Researcher: The binder covers a patch of strands and loops, plus one flank of a helix, on the regulator of ribonuclease activity B domain-containing protein from Solimonas.

The target sequence, possibly one domain of the protein, is: MSEEATLEGEHREREQNRLAVEALEDNGDDLATPREIDHFIYFDDLDGLTRFEQQVQGLGFRLRHHVETEQGRPGLQVYRIDIPSLERIDEVTLPLYRAALACGGQYDGWESQVVE

The starting nanobody is: QVQLQESGGGLVQPGGSLTLSCAASGYSVSSYNFGWFRQAPGKENEGVAAIRGNTGLITYADSVKGRFTISRDNAKDTVYLRMNSLKPEDTAIYYCASQDSKVVFLGLYDYWGQGTQVTVSS

Computed backbone of the complex, before any changes:
């Protein structure tokens, strides 16, 4: 992955985080209450999945489920308690985005329930 | 404009099977995330299964994993929920919902169908 492609990918992730945070706020989220945030990643193979899981465990993420794409590609749903504010969310997701790339995977996004 | 129409609900005995369909019009199903949700009387909406648009990543609620299967047919712009080994606690109105694939949140789907009733009773 070239440095230019990585920088473009991170910019895209930041844009998606802004949209996601705006959607939470529009639905009444205070953006200040810690909650479990789930993250989804898929991989080219199980070796990459295993490396990613070990790496993000050191950052405090825990496994919720092994998942798959429709085509049978292996994936993970991991979670951690975080605050999904504009000033914090990029610090949560960008390390996962980078770890996914380094492990032959793709970061697919995050989910949070609305916390009022 | 996106429109979603569920079908396939009904009355079924415990242990039985149903397949729900969600016909999407106004866009390609491969460009949006789709989820199946359910609401039992007096309970909150609960996510059941989801398939993410471009990646096809599939997730299930723990309560249905191994029994329910989400799938889609991109040529027909239809999303399915095949439900096996049905239990009385699966009784609910089932909703199909969609959201732009760039934003994925549990329960924050932009477009919703009208729902189809599934009743599991002997």
């Amino acid at each position: 992955m070239s440095e230019e492609a990585t920088l473009e990918g991170e910019h895209r992730e930041r844009e998606q985080n802004r949209l996601a945070v705006e959607a939470l706020e529009d639905n009444g989220d205070d953006l200040a209450t810690p909650r479990e945030i789930d993250h989804f990643i898929y991989f080219d193979d199980l070796d990459g999945l295993t490396r990613f899981e070990q790496q993000v465990q050191g950052l405090g993420f825990r496994l919720r489920h092994h998942v798959e794409t429709e085509q049978g590609r292996p994936g993970l749903q991991v979670y951690r308690i975080d605050i999904p504010s504009l000033e914090r969310i990029d610090e949560v997701t960008l390390p996962l985005y980078r770890a996914a790339l380094a492990c032959g995977g793709q970061y697919d996004g995050w989910e949070s329930q609305v916390v009022e | 404009q996106v429109q979603l129409q569920e079908s396939g609900g009904g009355l079924v005995q415990p242990g039985g099977s149903l397949t729900l369909s969600c016909a999407a019009s106004g866009y390609s199903v491969s460009s949006y995330n789709f989820g199946w949700f359910r609401q039992a009387p007096g309970k909150e909406n609960e996510g059941v299964a989801a398939i993410r648009g471009n990646t096809g990543l599939i997730t299930y609620a723990d309560s249905v994993k191994g029994r329910f299967t989400i799938s889609r047919d991109n040529a027909k712009d239809t999303v399915y929920l095949r439900m096996n080994s049905l239990k009385p606690e699966d009784t609910a109105i089932y909703y199909c919902a969609s959201q732009d694939s760039k934003v994925v949140f549990l329960g924050l789907y932009d477009y919703w169908g009208q729902g189809t009733q599934v009743t599991v009773s002997s």

What is that surface like?

Modeller: It mixes hydrophobic side chains with many acidic ones. All structures and outcomes here are computed predictions, not laboratory measurements. Residues are numbered sequentially along each chain, without an antibody scheme, and each step is compared with the parent, the best design so far.

Researcher: The first step makes the swaps R52->L, F105->L and L108->D. In the binder's CDR2, R52 forms salt bridges with target D108 and E111. In CDR3, F105 rests on target A20, A23, L24 and W110, and L108 on N27 and V114. What happens?

Modeller: Predicted binding is greatly reduced, and the binder has no reliable placement. Removing a positive charge and adding a negative one probably suits this acidic surface poorly, but no single swap can be blamed.

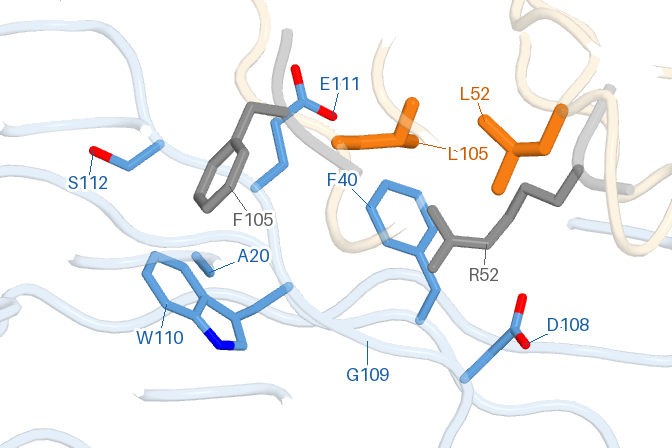
F105->L and R52->L near target F40, D108 and W110, with old side chains gray, new ones orange and target residues blue. Throughout, dashed lines are the polar contacts of just the one model drawn; only those that persist from model to model count as bonds in the text.

Researcher: What about G56->M, F105->Y and L108->I? The same CDR3 contacts are involved, and G56 in CDR2 shares a backbone hydrogen bond with target E70.

Modeller: They sharply reduce predicted binding. The complex is too uncertain for new contacts to be read. Methionine may disfavor a backbone shape that glycine allows, though its effect is not isolated.

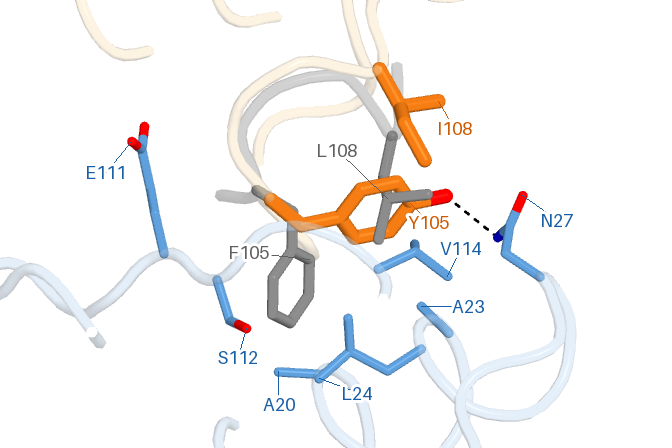
F105->Y and L108->I beside target A23, L24, N27 and V114.

Researcher: L106 in CDR3 lies against target E111. How does L106->K fare?

Modeller: Predicted binding is essentially unchanged, so the parent stays. The lysine makes a salt bridge to target D38 and a backbone hydrogen bond to S112, but approaches the target's positive R64. That repulsion, with lost contacts between binder R52 and target D108, may cancel the gains.

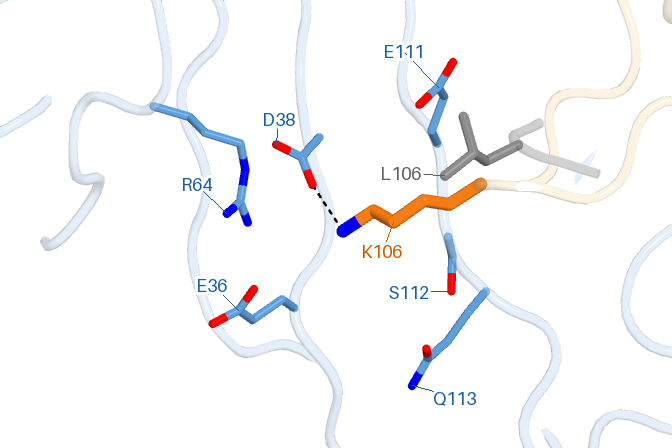
L106->K among target D38, R64, E111 and S112.

Researcher: And T59->L in CDR2, where the threonine touches target F40?

Modeller: That leaves predicted binding about the same, and it is not kept. Leucine reaches both F40 and V67 of the target, but the added hydrophobic contact apparently counts for little.

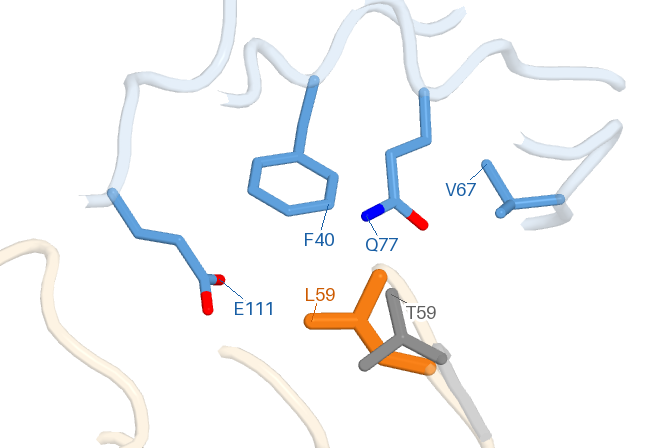
T59->L next to target F40 and V67.

Researcher: Take R52->Y alone. Besides its salt bridges, the arginine hydrogen-bonds to the backbone of target D108.

Modeller: Predicted binding is reduced. Tyrosine offers a hydrogen bond to target E111, but the salt bridges go, as does the bond from binder K65 to target H65. A neutral ring is probably a poor substitute for a positive group between carboxylates.

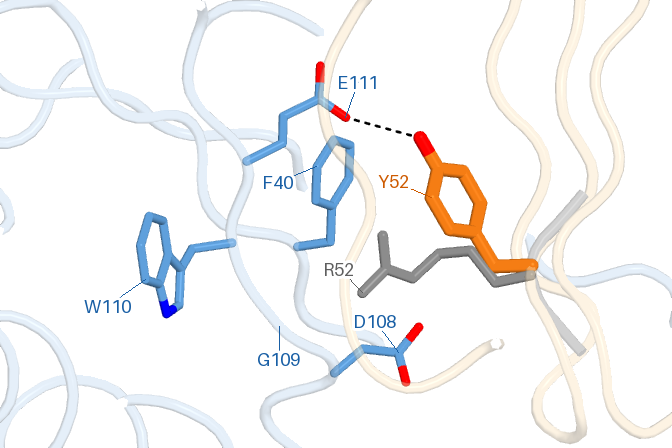
R52->Y near target F40, D108 and E111.

Researcher: Suppose R52->Y comes with G56->Q and F105->L, at the positions meeting the target's acidic pair, E70 and helix, respectively.

Modeller: Then the reduction in predicted binding is large, with no dependable pose. Since the tyrosine alone costs less, one or both of the other swaps likely add to the damage.

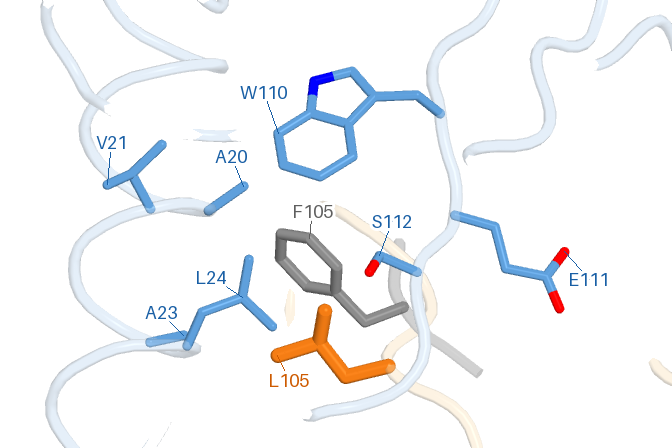
F105->L beside target A20, A23, L24 and W110.

Researcher: Still on the starting design, T55 in CDR2 contacts target Y42 and hydrogen-bonds to D108. What does T55->V do?

Modeller: It improves predicted binding and becomes the parent. Valine gives up the D108 bond, nestles against target Y42 and T69, and forms a backbone hydrogen bond with E70. It has nearly threonine's shape, with a methyl replacing the hydroxyl, so this spot beside an aromatic ring seems to prefer a small nonpolar group.

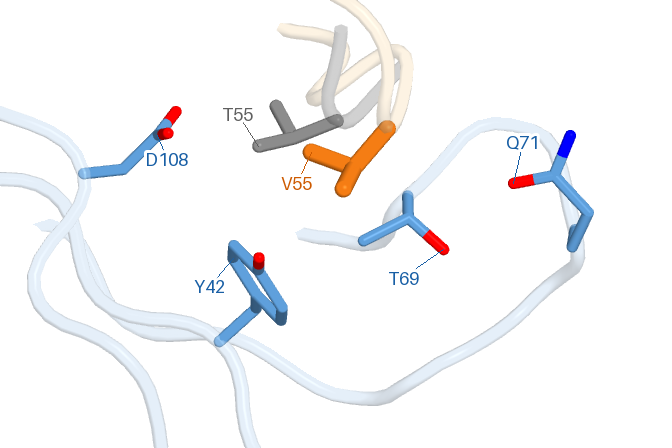
T55->V with target Y42, T69 and D108.

Researcher: Next is I58->K, also in CDR2. The isoleucine's backbone pairs with that of target E68.

Modeller: Predicted binding is improved, and K58 joins V55 in the parent. The backbone bond persists and binder L57 gains contact with E68, while binder I51 and K65 lose their holds on target E70 and H65. No new salt bridge explains the gain. General attraction to the target's acidic E68 and E70 is plausible.

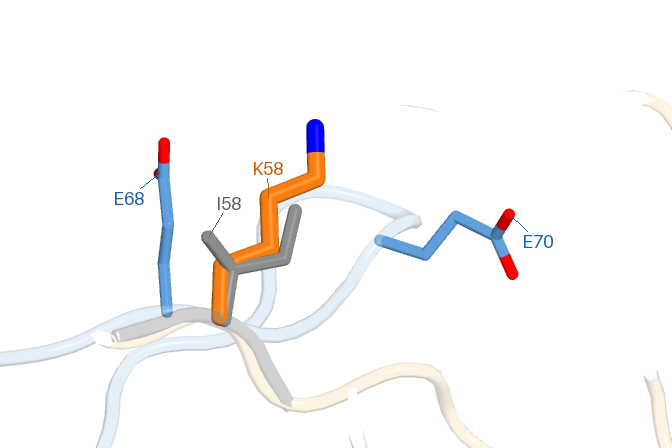
I58->K alongside target E68 and E70.

Researcher: What of L106->K, G107->N and L108->R together in CDR3? In this parent, L106 touches target E111, G107 has no lasting contact, and L108 lies on target A23, L24 and V114.

Modeller: Predicted binding is virtually unchanged, and none is carried forward. K106 again bonds with target D38 and S112 near R64, N107 stays free, and R108 retains only V114. Binder V104 gains target A20, L24 and W110, so gains and losses may balance.

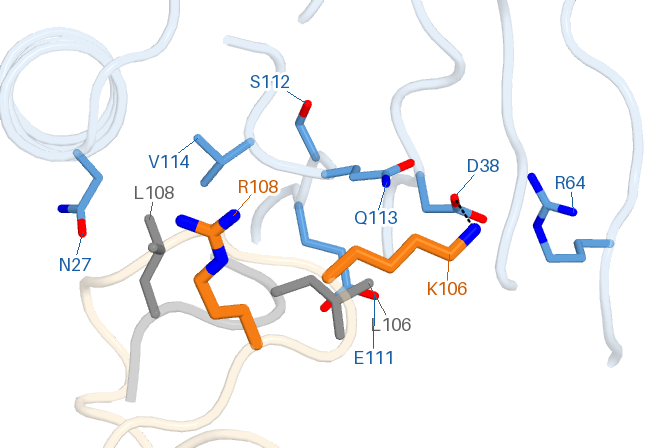
L106->K and L108->R near target D38, R64, S112 and V114.

Researcher: Q99 in CDR3 has no stable contact with the target. What follows from Q99->R?

Modeller: There is no appreciable change in predicted binding, and the parent stands. Arginine merely grazes target A23, apparently finding no acidic partner for its charge.

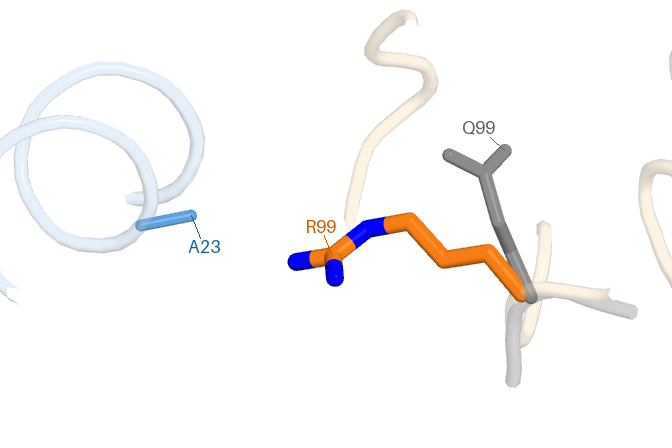
Q99->R near target A23.

Researcher: Consider V55->I, L106->E and L108->N. V55 meets target Y42, T69 and the E70 backbone, L106 meets E111, and L108 meets A23, L24 and V114.

Modeller: This combination reduces predicted binding. I55 keeps its packing but loses the backbone bond, E106 sits close to the target's negative D38 and E111, and N108 only brushes N27. Charge repulsion, lost hydrophobic contact and the missing bond could each contribute.

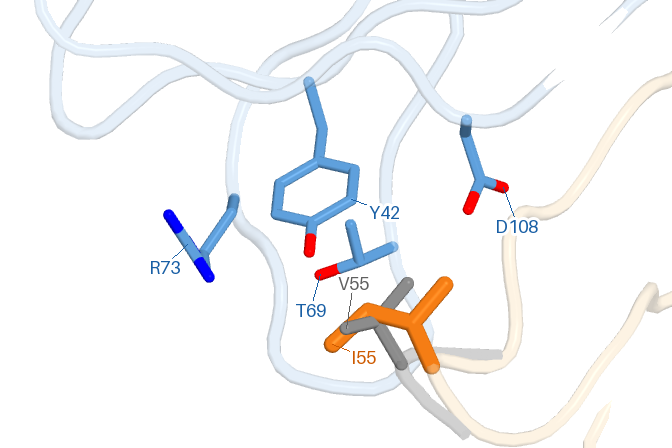
V55->I beside target Y42 and T69.

Researcher: What does F105->A do alone? In the current parent, the ring leans only on target A23.

Modeller: Predicted binding stays roughly level, and the phenylalanine is retained. Alanine makes just glancing contact with target E111 and S112. The ring seems dispensable in this parent, which cautions against blaming position 105 for the earlier combined losses.

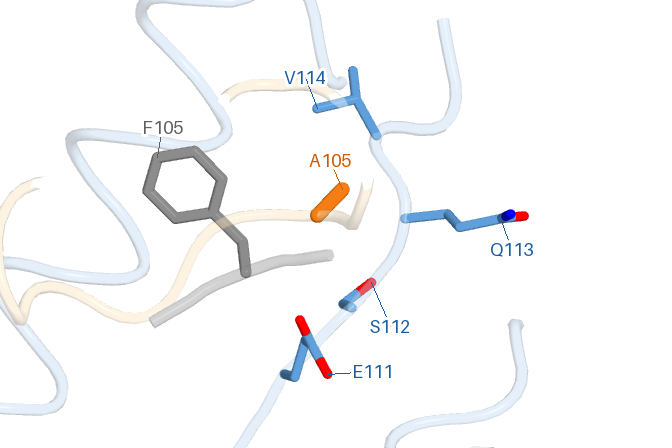
F105->A near target E111 and S112, with the old binder laid onto the new pose.

Researcher: And V103->I, where the CDR3 valine rests against target L19?

Modeller: Predicted binding is effectively unchanged, so valine stays. Isoleucine skims L19, A20 and A23 on the target helix, probably burying too little of its extra bulk to matter.

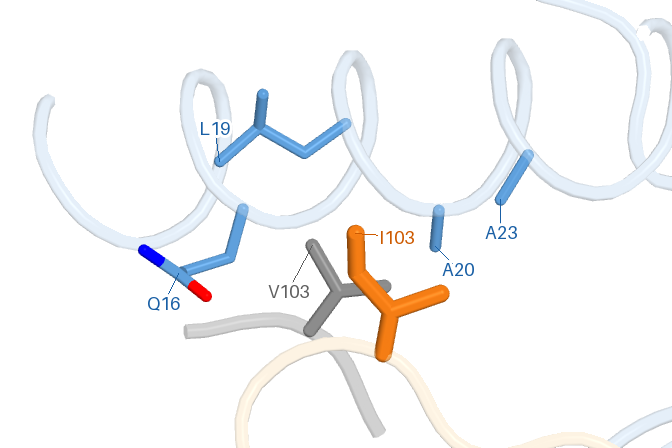
V103->I by target L19, A20 and A23.

Researcher: Another step combines V103->I, at that L19 contact, with I51->Y and L108->F. I51 in CDR2 hardly reaches target E70, while L108 sits on A23, L24 and V114.

Modeller: Predicted binding is strongly reduced. Y51 presses on target E70 and I103 on A20, but F108 has no lasting contact. The binder's framework R72 loses its salt bridge to E70, although K58 gains one. As V103->I alone is neutral, the aromatic swaps are the likelier cause, perhaps through crowding.

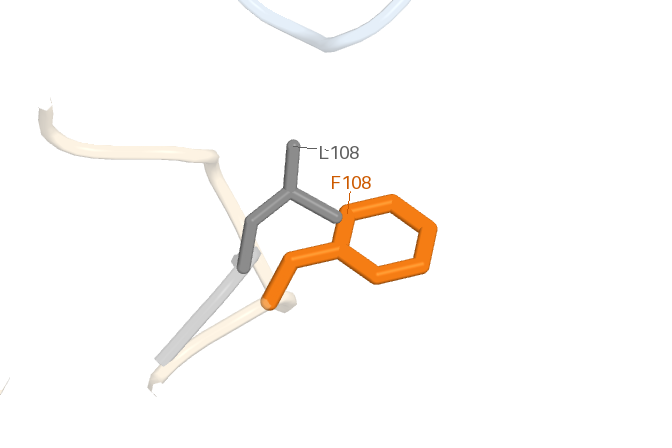
L108->F, with the old binder laid onto the new pose and no target residue close enough to draw.

Researcher: What about N54->G with L106->K and G107->N? N54 in CDR2 only grazes target E70, L106 lies against E111, and G107 has no steady partner.

Modeller: Together they improve predicted binding, and all enter the parent. K106 forms its salt bridge with target D38 and backbone bond with S112, still near R64. Neither G54 nor N107 holds the target. Binder V104 gains target A20 and L24, and L57 gains D108, while contacts with target H65 and V114 lapse. The same CDR3 pair is neutral when accompanied by L108->R instead, so glycine may help CDR2 settle, but it is never tested alone.

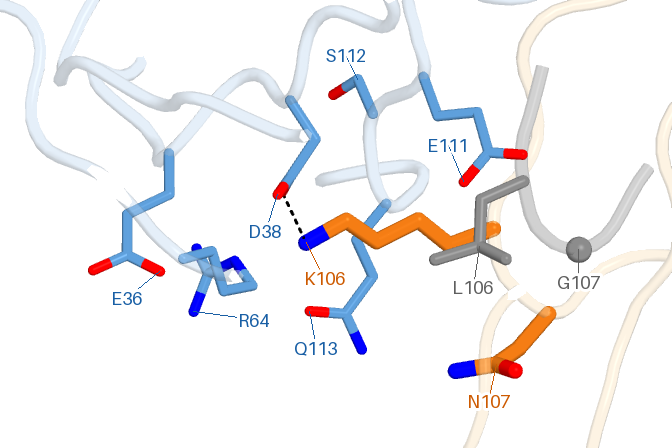
L106->K and G107->N near target D38, R64, E111 and S112.

Researcher: Now take F34->M, L57->I and L108->R. F34 in CDR1 makes no stable target contact. L57 spans target F40, Y42, E68, T69 and D108, and binder L108 now touches N27.

Modeller: Predicted binding is improved, and these swaps are kept. M34 stays off the target, I57 trades target E68 for V67, and R108 lies on V114 with a salt bridge to E116. Binder I51 also regains E70. The new charge pair and the branched side chain's fit are plausible reasons, though their shares cannot be separated.

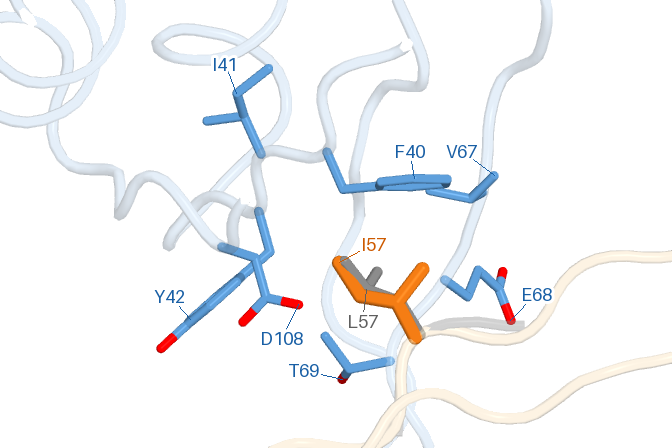
L57->I among target F40, Y42, V67, T69 and D108.

Researcher: Which design comes out best overall?

Modeller: That one, carrying F34->M, N54->G, T55->V, L57->I, I58->K, L106->K, G107->N and L108->R. Its predicted binding is greatly improved over the start, and its interface is modelled with confidence.

Its sequence is: QVQLQESGGGLVQPGGSLTLSCAASGYSVSSYNMGWFRQAPGKENEGVAAIRGGVGIKTYADSVKGRFTISRDNAKDTVYLRMNSLKPEDTAIYYCASQDSKVVFKNRYDYWGQGTQVTVSS

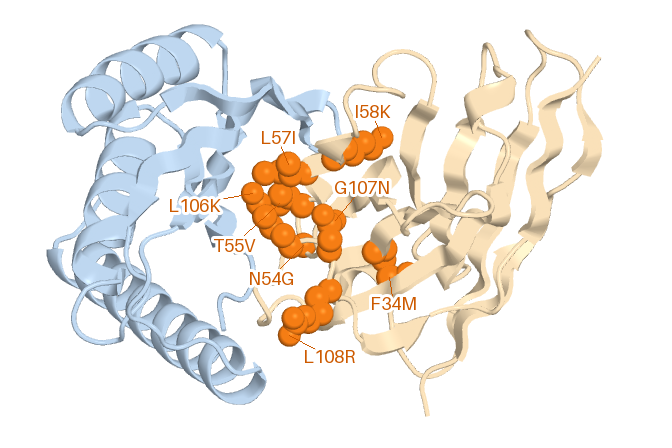
The whole final complex, with the target pale blue, the binder pale orange and side chains that differ from the start as orange spheres.

Researcher: So what does this target want from a binder?

Modeller: The predictions favor a CDR2 whose backbone, at 55, 56 and 58, pairs with target E68 and E70. Compact hydrophobic residues at binder 55 and 57 cover the patch around target F40, Y42 and T69. Positive side chains suit the surrounding acids: R52 at target D108, K58 near E68 and E70, and framework R72 at E70. Single swaps give the clearest support to R52, V55 and K58.

In CDR3, the favored design places hydrophobic V104 and F105 against the target helix, though the ring may be optional. K106 pairs with target D38 and R108 with E116, but their gains appear only in combination with other swaps.

The predictions argue against removing the charge at binder 52. Less certainly, because those swaps come in groups, they disfavor replacing G56, putting acids at 106 or 108, and putting aromatic rings at 51 or 108. Extra charge or bulk that only skims the helix, as at binder 99 and 103, brings no predicted benefit.